# Shaping a nanobody against thiamine diphosphokinase

The target was thiamine diphosphokinase from Johnsonella ignava, an enzyme that converts thiamine to thiamine diphosphate. The site consisted mostly of strands and loops, with aromatic side chains among polar and charged ones.

Target sequence: MGILKKTPESVYLIAGKPSDKAFVKNFLINKKDNELIFAVDSGLEALDSINIVPDIILGDFDSVGKGILKKYIDKKDIRIIRHNPIKDASDTELAVDECIKARIRKIYMLNCLGGRMDHTFANIYLAYKCIKNDVDVYIFDEFNKIYFRKSSFELNRSNLYGKYIAFFSTYRPVSNFYITGFKYPLRTQVLDSWLNPSLTISNELIEPSGYVSFEDGAVMVIESRDKKPDWSNNK

Starting nanobody, numbered sequentially rather than by an antibody scheme: QVQLVESGGGLVQSGDSLRLSCTASGRSFSNDFFGWYRQAPGKRRELVADISTKGITIYADSVKGRFTISRDNTKDTVYLQMNSLKPEDTAVYYCNANDAKRKKRYWGKGTQVTVSS

Computed backbone of the complex, before any changes:
């Protein structure tokens, strides 16, 4: 079943990992009217605390305060998806599966990093699952932007999330991996982060544009910064 | 149907020049990244040169300064000018187009380049 009659361009998926309250609010300031906010499990509490109403709420709701859920359960414009607490997939994975079924083109995953590392690791794998289904997915927190690419791509320095950028192989090596425009250029027939895990970390795009070329495989890209933004200036 | 057709290969002497061409058809390729790869017998296929939509180029160390990649978007054609050829350049050369929008890659059938001593 689709999320809307007209498929929106993007979905903002809000999970329950801790973050600065200002982060989610400032990230959503540029949301278009036809884009959706999807609260997953305790992500509802995060949105409630900043007075943002989701379009879709999914989970078994064992960890969410009953009073908070009651604020939304009878609202006509909010879709609530409940599922069996005994299941083969996490609430975040089920929410992503709903987006794939609805033919959503892009997913922003917020509050998906930190805390228990098994959850964090699974959410990173879930972003890769989206790429395999031709869905653009980006994981954000205050310090990090994480995404995957299956083919060569260009980067613009003015659009980067932070000073630093790193490139990792995924479950298998990346063949003929070449980058140019970066402080530390790299040319290797094989990029294998299981063998050389720190090879690409702390790189910087020093030209106005950079080019990442590779023949086969999938590259995980992490754009990062040491300090969270100053939200007091709406930046 | 997307097709990539290489041409310009052949047998040459060490020190000679060759120009490879690859013409793409089936749609517009102005937003594709193009590359030249080569494979010698018993070796892995390796990148020779790559060119982005913005004209940013990458070269393998073994060919830098000798080979030049260029593109003509009005003809959907990519070129590889190969100067000062060495026997080590002997390989089948493959054209590649990388469609970032559809997240697909396309390969030509390859053209043989043989450089004798």
């Amino acid at each position: 079943m689709g999320i809307l009659k007209k498929t929106p361009e993007s979905v903002y998926l809000i999970a329950g990992k801790p973050s600065d309250k200002a982060f989610v609010k400032n990230f959503l300031i540029n949301k278009k009217d036809n884009e959706l906010i999807f609260a997953v499990d305790s992500g509802l509490e995060a949105l409630d605390s900043i007075n943002i109403v989701p379009d879709i709420i999914l989970g078994d709701f064992d960890s969410v305060g009953k009073g908070i859920l009651k604020k939304y359960i009878d609202k006509k414009d909010i879709r609530i998806i409940r599922h069996n607490p005994i299941k083969d997939a996490s609430d975040t994975e089920l929410a992503v599966d709903e987006c794939i079924k609805a033919r959503i083109r892009k997913i922003y995953m917020l509050n998906c990093l930190g805390g228990r590392m098994d959850h964090t690791f699974a959410n990173i794998y879930l972003a890769y699952k989206c790429i395999k289904n031709d869905v653009d997915v980006y994981i954000f927190d205050e310090f990090n932007k994480i995404y995957f690419r299956k083919s060569s791509f260009e980067l613009n320095r003015s659009n980067l999330y932070g000073k630093y950028i790193a490139f990792f192989s995924t479950y298998r090596p990346v063949s003929n991996f070449y980058i140019t425009g970066f402080k530390y250029p790299l040319r290797t027939q094989v990029l294998d982060s299981w063998l050389n895990p720190s090879l690409t970390i702390s790189n910087e795009l020093i030209e106005p544009s950079g080019y990442v070329s590779f023949e086969d495989g999938a590259v995980m890209v992490i754009e990062s910064r040491d300090k969270k933004p100053d939200w007091s200036n709406n930046k | 149907q997307v097709q990539l057709v290489e041409s310009g290969g052949g047998l040459v002497q060490s020190g000679d020049s060759l120009r490879l061409s690859c013409t793409a058809s089936g749609r517009s390729f102005s937003n594709d990244f193009f590359g030249w790869y080569r494979q010698a017998p018993g070796k892995r296929r390796e990148l020779v040169a790559d060119i982005s939509t913005k004209g940013i180029t990458i070269y393998a160390d073994s060919v830098k300064g000798r080979f030049t990649i260029s593109r003509d978007n009005t003809k959907d054609t990519v070129y590889l000018q190969m100067n000062s050829l060495k026997p080590e350049d002997t390989a089948v050369y493959y054209c590649n187009a990388n469609d970032a929008k559809r997240k697909k890659r396309y390969w030509g059938k390859g053209t043989q380049v043989t450089v004798s001593s």

All structures and binding outcomes here were computed predictions, not experimental measurements. Each candidate was made from, and compared with, the baseline, the best design up to that point.

## CDR1, CDR2 and the target's strands

The first candidate changed nanobody phenylalanine 33 to tyrosine and tyrosine 59 to phenylalanine. Phe33, in CDR1, had rested against target Ser152, Phe153, Glu154 and Tyr211, while Tyr59, in CDR2, had grazed target Arg187. Predicted binding was weaker, and the nanobody could not be placed reliably. An added hydroxyl may have fitted poorly at 33, though either change could have been responsible.

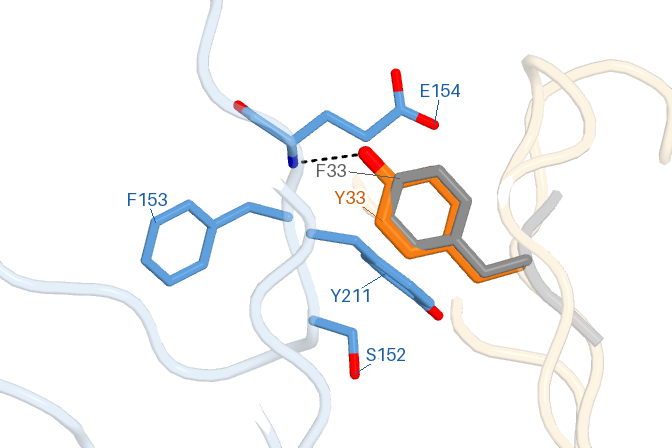
Phenylalanine 33 to tyrosine beside target Phe153 and Tyr211, with the old side chain gray, the new one orange and target residues blue. These views use one predicted model apiece and draw its polar contacts as dashes; the description keeps to bonds found in a majority of the models.

Next came isoleucine 51 to valine and serine 52 to glutamine, in CDR2. Ile51 had scarcely reached target Tyr211, whereas Ser52 had touched that ring and hydrogen-bonded to target Glu154. The pair was expected to hurt. No dependable complex emerged, but glutamine may have been too long for serine's place.

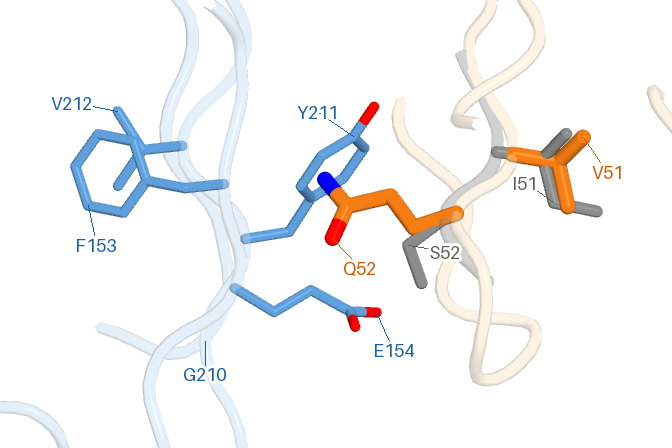
Serine 52 to glutamine and isoleucine 51 to valine, overlaid on the baseline's pose near target Glu154 and Tyr211.

Phenylalanine 33 to alanine was paired with aspartate 50 to glutamate. Both original residues had touched target Tyr211, and Asp50, in CDR2, had hydrogen-bonded to it and to target Ser213. The combination was predicted to be deleterious and left the binding geometry uncertain. Losing the ring or displacing the carboxylate could each have explained this.

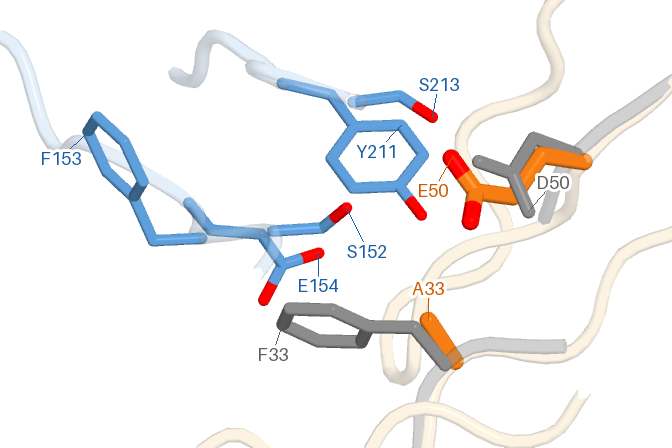
Aspartate 50 to glutamate and phenylalanine 33 to alanine, overlaid on the baseline's pose near target Phe153, Tyr211 and Ser213.

## CDR3 and the tip of CDR2

Another candidate changed arginine 105 to histidine in CDR3. Arg105 had hydrogen-bonded to the target backbone at Lys150, Phe214 and Glu215. Predicted binding weakened, with no trustworthy placement. Histidine, shorter and mostly uncharged, probably could not reach the same backbone groups.

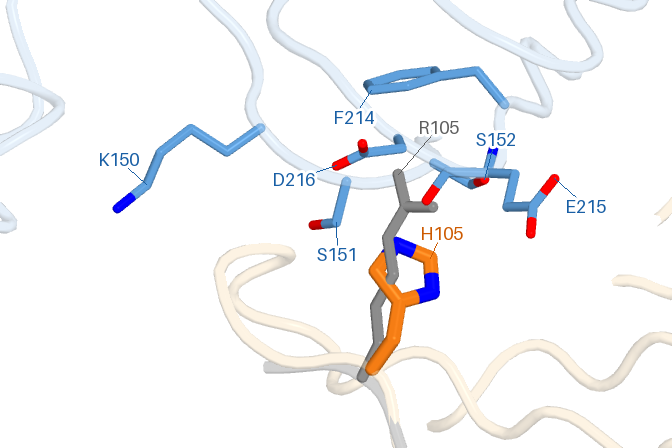
Arginine 105 to histidine, overlaid on the baseline's pose near target Lys150, Phe214 and Glu215.

Lysine 54 to serine, in CDR2, came with lysine 103 to glutamine, in CDR3. Lys54 had hydrogen-bonded to target Glu154, Asn156 and Ser209, and Lys103 had formed a salt bridge with target Asp136. Predicted binding was stronger, and this candidate became the baseline. Ser54 bonded only to Glu154, while Gln103 lay against target Ile131, Arg149 and Lys150 and bonded to the Lys150 backbone. A neutral amide plausibly suited those positive neighbors better than lysine, although this candidate did not separate the changes.

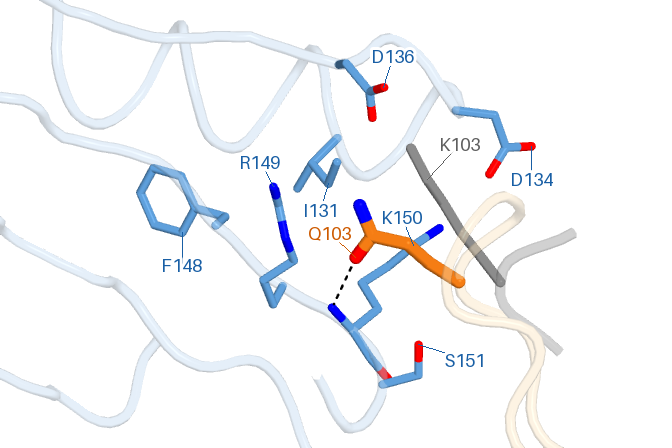
Lysine 103 to glutamine among target Ile131, Asp136, Arg149 and Lys150.

Isoleucine 56 to arginine was then combined with glutamine 103 to glycine. Ile56, in CDR2, had contacted target Glu154, Ser209 and Tyr211, and Gln103 had lain along target Arg149 and Lys150. The pair was expected to hurt badly, and no convincing arrangement was found. Charge at a nonpolar contact, loss of the glutamine side chain or a looser CDR3 may have contributed.

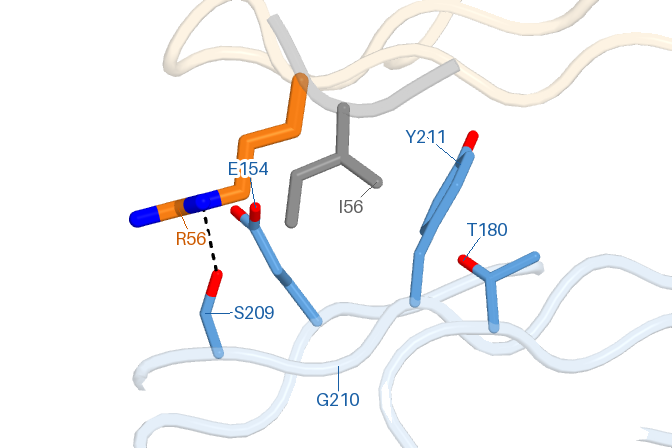
Isoleucine 56 to arginine near target Glu154, Ser209 and Tyr211.

The next candidate carried serine 54 to arginine and asparagine 98 to glutamine. Ser54 had bonded to target Glu154, and Asn98, in CDR3, had touched target Ser151. Predicted binding was weaker. Yet Arg54 formed a salt bridge with Glu154, and Gln98 hydrogen-bonded to target Ser152 and Phe214. Nanobody Arg105 meanwhile lost its packing against target Phe214 and Asp216, which may have outweighed those gains.

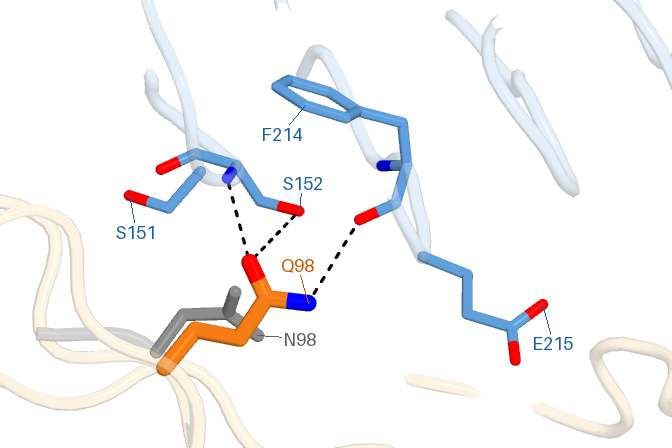
Asparagine 98 to glutamine near target Ser151, Ser152 and Phe214.

## The surface from target Arg149 to Glu154

Serine 52 to asparagine was tried alone. Ser52 had hydrogen-bonded to target Glu154 and leaned on target Tyr211. The change was predicted to be beneficial and was carried forward. Asn52 kept both contacts, and nanobody Asn98 gained a bond to the target Ser152 backbone, though Ser54 lost its bond to Glu154. A short amide may have fitted where glutamine's longer one did not, but the contacts gave no clear explanation.

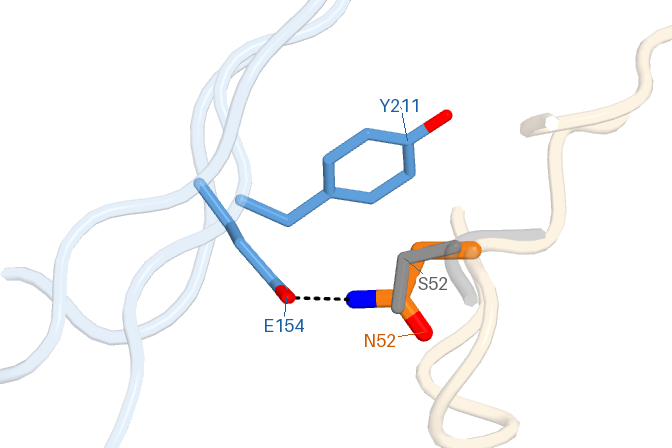
Serine 52 to asparagine beside target Glu154 and Tyr211.

Alanine 100 to valine altered a CDR3 residue that had only brushed target Ser151 and Ser152. It was predicted to be roughly neutral, so the baseline stood. Val100 still made little contact, suggesting that the extra bulk had little to engage.

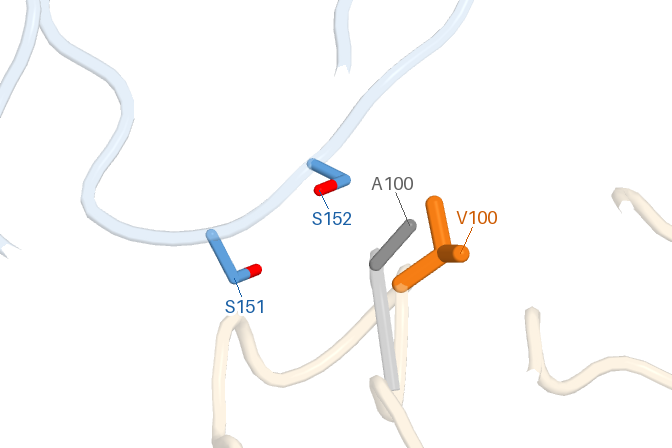
Alanine 100 to valine near target Ser151 and Ser152.

Glutamine 103 to lysine restored the starting residue. Gln103 had contacted target Ile131, Arg149 and Lys150. Predicted binding was far weaker, and the complex had no reliable geometry. This isolated change supported glutamine's importance: lysine's charge beside Arg149 and Lys150 probably cost more than a salt bridge to target Asp136 could repay.

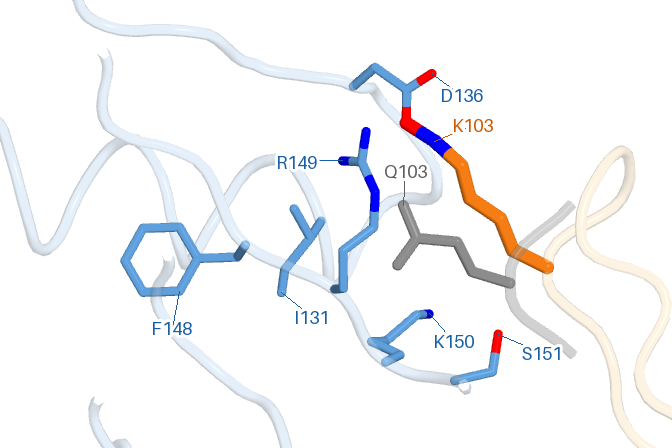
Glutamine 103 to lysine among target Asp136, Arg149 and Lys150.

Isoleucine 51 to leucine accompanied arginine 105 to tyrosine. Ile51 had skimmed target Tyr211, while Arg105 had bonded to the backbone of target Lys150, Glu215 and Gly217 and formed a salt bridge with Asp216. The pair was predicted to be strongly deleterious, with no credible placement. Losing arginine's charge and hydrogen-bond donors was the likelier cause, given the histidine result, though leucine could not be cleared.

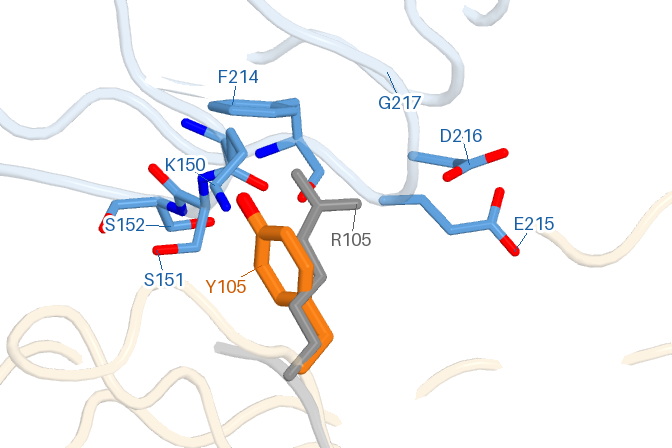
Arginine 105 to tyrosine, overlaid on the baseline's pose near target Lys150, Glu215, Asp216 and Gly217.

Phenylalanine 33 to tryptophan enlarged the ring lying against target Ser152, Phe153, Glu154 and Tyr211. Predicted binding fell sharply. Trp33 touched the same residues, but nanobody Arg105 exchanged hydrogen-bond partners and lost its packing against target Phe214 and Asp216. The larger ring may have shifted how the interface was seated.

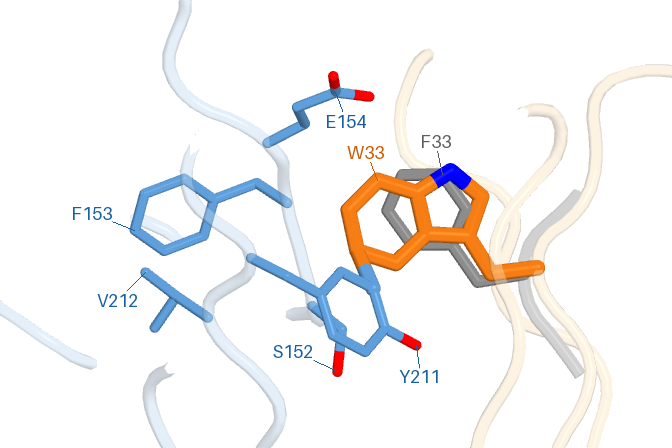
Phenylalanine 33 to tryptophan beside target Ser152, Phe153, Glu154 and Tyr211.

## Around target Tyr211 and the interface rim

Isoleucine 56 to arginine was next tested by itself, where Ile56 had rested on target Tyr211. It was expected to hurt. Arg56 gained a salt bridge with target Glu207 and a bond to the Ser209 backbone, but packing was lost between nanobody Phe33 and target Glu154, and between nanobody Arg105 and target Phe214. Accommodating the long side chain perhaps disturbed more valuable contacts.

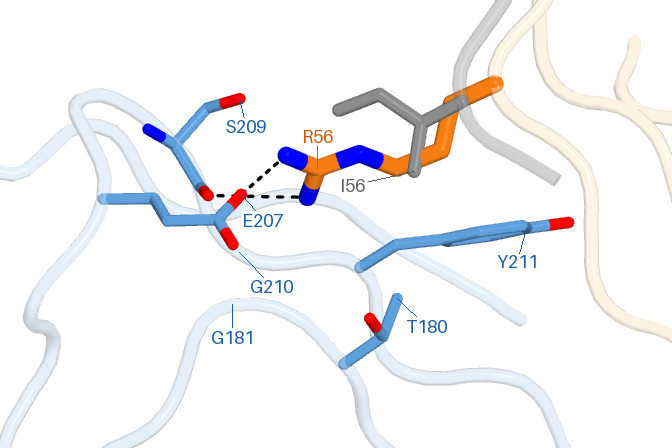
Isoleucine 56 to arginine near target Thr180, Glu207, Ser209 and Tyr211.

Threonine 57 to isoleucine, in CDR2, was joined by alanine 100 to proline. Thr57 had grazed target Thr180, and Ala100 had lain at the edge of target Ser151 and Ser152. The pair was expected to help, and both changes entered the baseline. Ile57 made no consistent target contact and Pro100 remained peripheral, so contacts did not explain the gain. Proline may have stiffened CDR3, but neither change was tested alone.

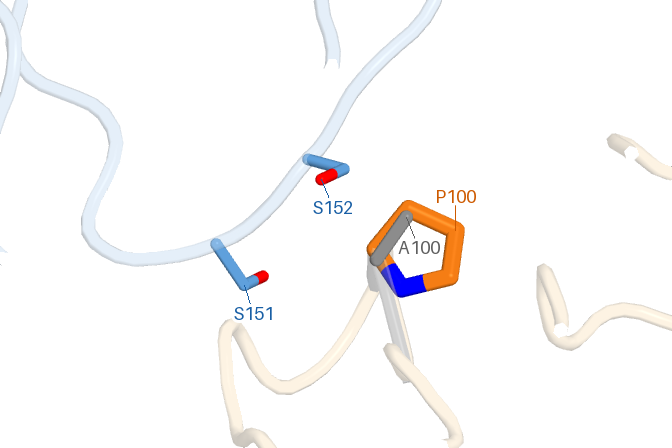
Alanine 100 to proline near target Ser151 and Ser152.

Threonine 53 to serine was combined with isoleucine 56 to arginine in CDR2. Thr53 had lightly touched target Glu154, and Ile56 had sat against target Tyr211. Predicted binding was weaker. Ser53 had no lasting contact, while Arg56 again paired with target Glu207 as nanobody Phe33 lost contact with Glu154, suggesting a similar trade to that seen with arginine alone.

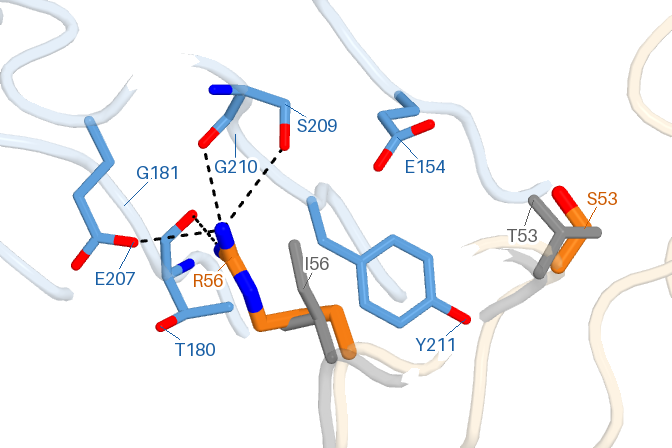
Isoleucine 56 to arginine and threonine 53 to serine near target Glu154, Glu207 and Tyr211.

Phenylalanine 33 to leucine came with aspartate 50 to tyrosine. Phe33 had covered target Ser152 through Glu154 and Tyr211, and Asp50 had bonded to target Tyr211 and Ser213. This was expected to hurt greatly, and the nanobody's position was unresolved. Leucine lacked a flat ring and tyrosine put bulk in place of a compact carboxylate, so either could have spoiled the fit.

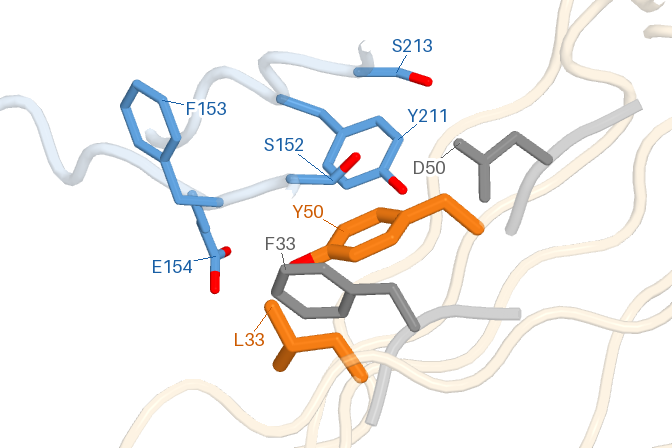
Phenylalanine 33 to leucine and aspartate 50 to tyrosine near target Phe153, Tyr211 and Ser213.

## The whole interface

The best design carried Asn52, Ser54, Ile57, Pro100 and Gln103. Its predicted binding was far stronger than the starting nanobody's, with moderate confidence in the modelled interface.

Final sequence: QVQLVESGGGLVQSGDSLRLSCTASGRSFSNDFFGWYRQAPGKRRELVADINTSGIIIYADSVKGRFTISRDNTKDTVYLQMNSLKPEDTAVYYCNANDPKRQKRYWGKGTQVTVSS

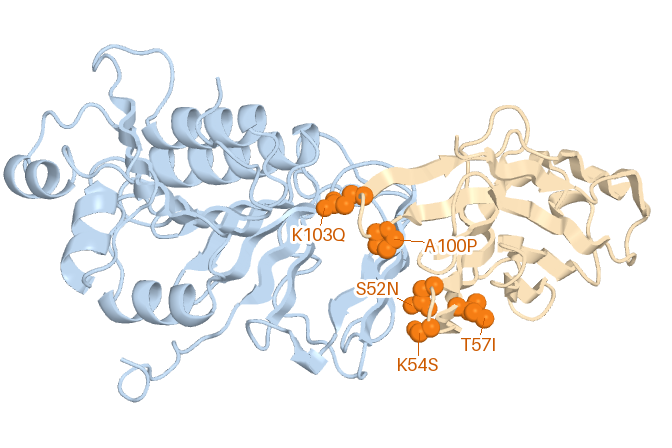
The final complex, with the target pale blue, the nanobody pale orange and side chains that differ from the start as orange spheres.

Around target Glu154 and Tyr211, the predictions favored a closely sized set of nanobody residues: phenylalanine at 33, a short amide at 52, nonpolar isoleucine at 56 and probably aspartate at 50, which was never changed alone. In CDR3 they favored neutral glutamine at 103 beside target Arg149 and Lys150, and arginine at 105 to reach the target's backbone and Asp216. Ser54, Ile57 and Pro100 were favored only as members of pairs. Nanobody Tyr37, Arg45 and Trp107 met target Glu215, Leu47 and Ile58 met target Tyr178, and Asp61 paired with target Arg187, but none of these was varied.

The predictions argued against a larger ring at 33, positive charge at 56 or 103, and aromatic replacements at 105. They also disfavored candidates that gained salt bridges while loosening the packing of Phe33 or Arg105.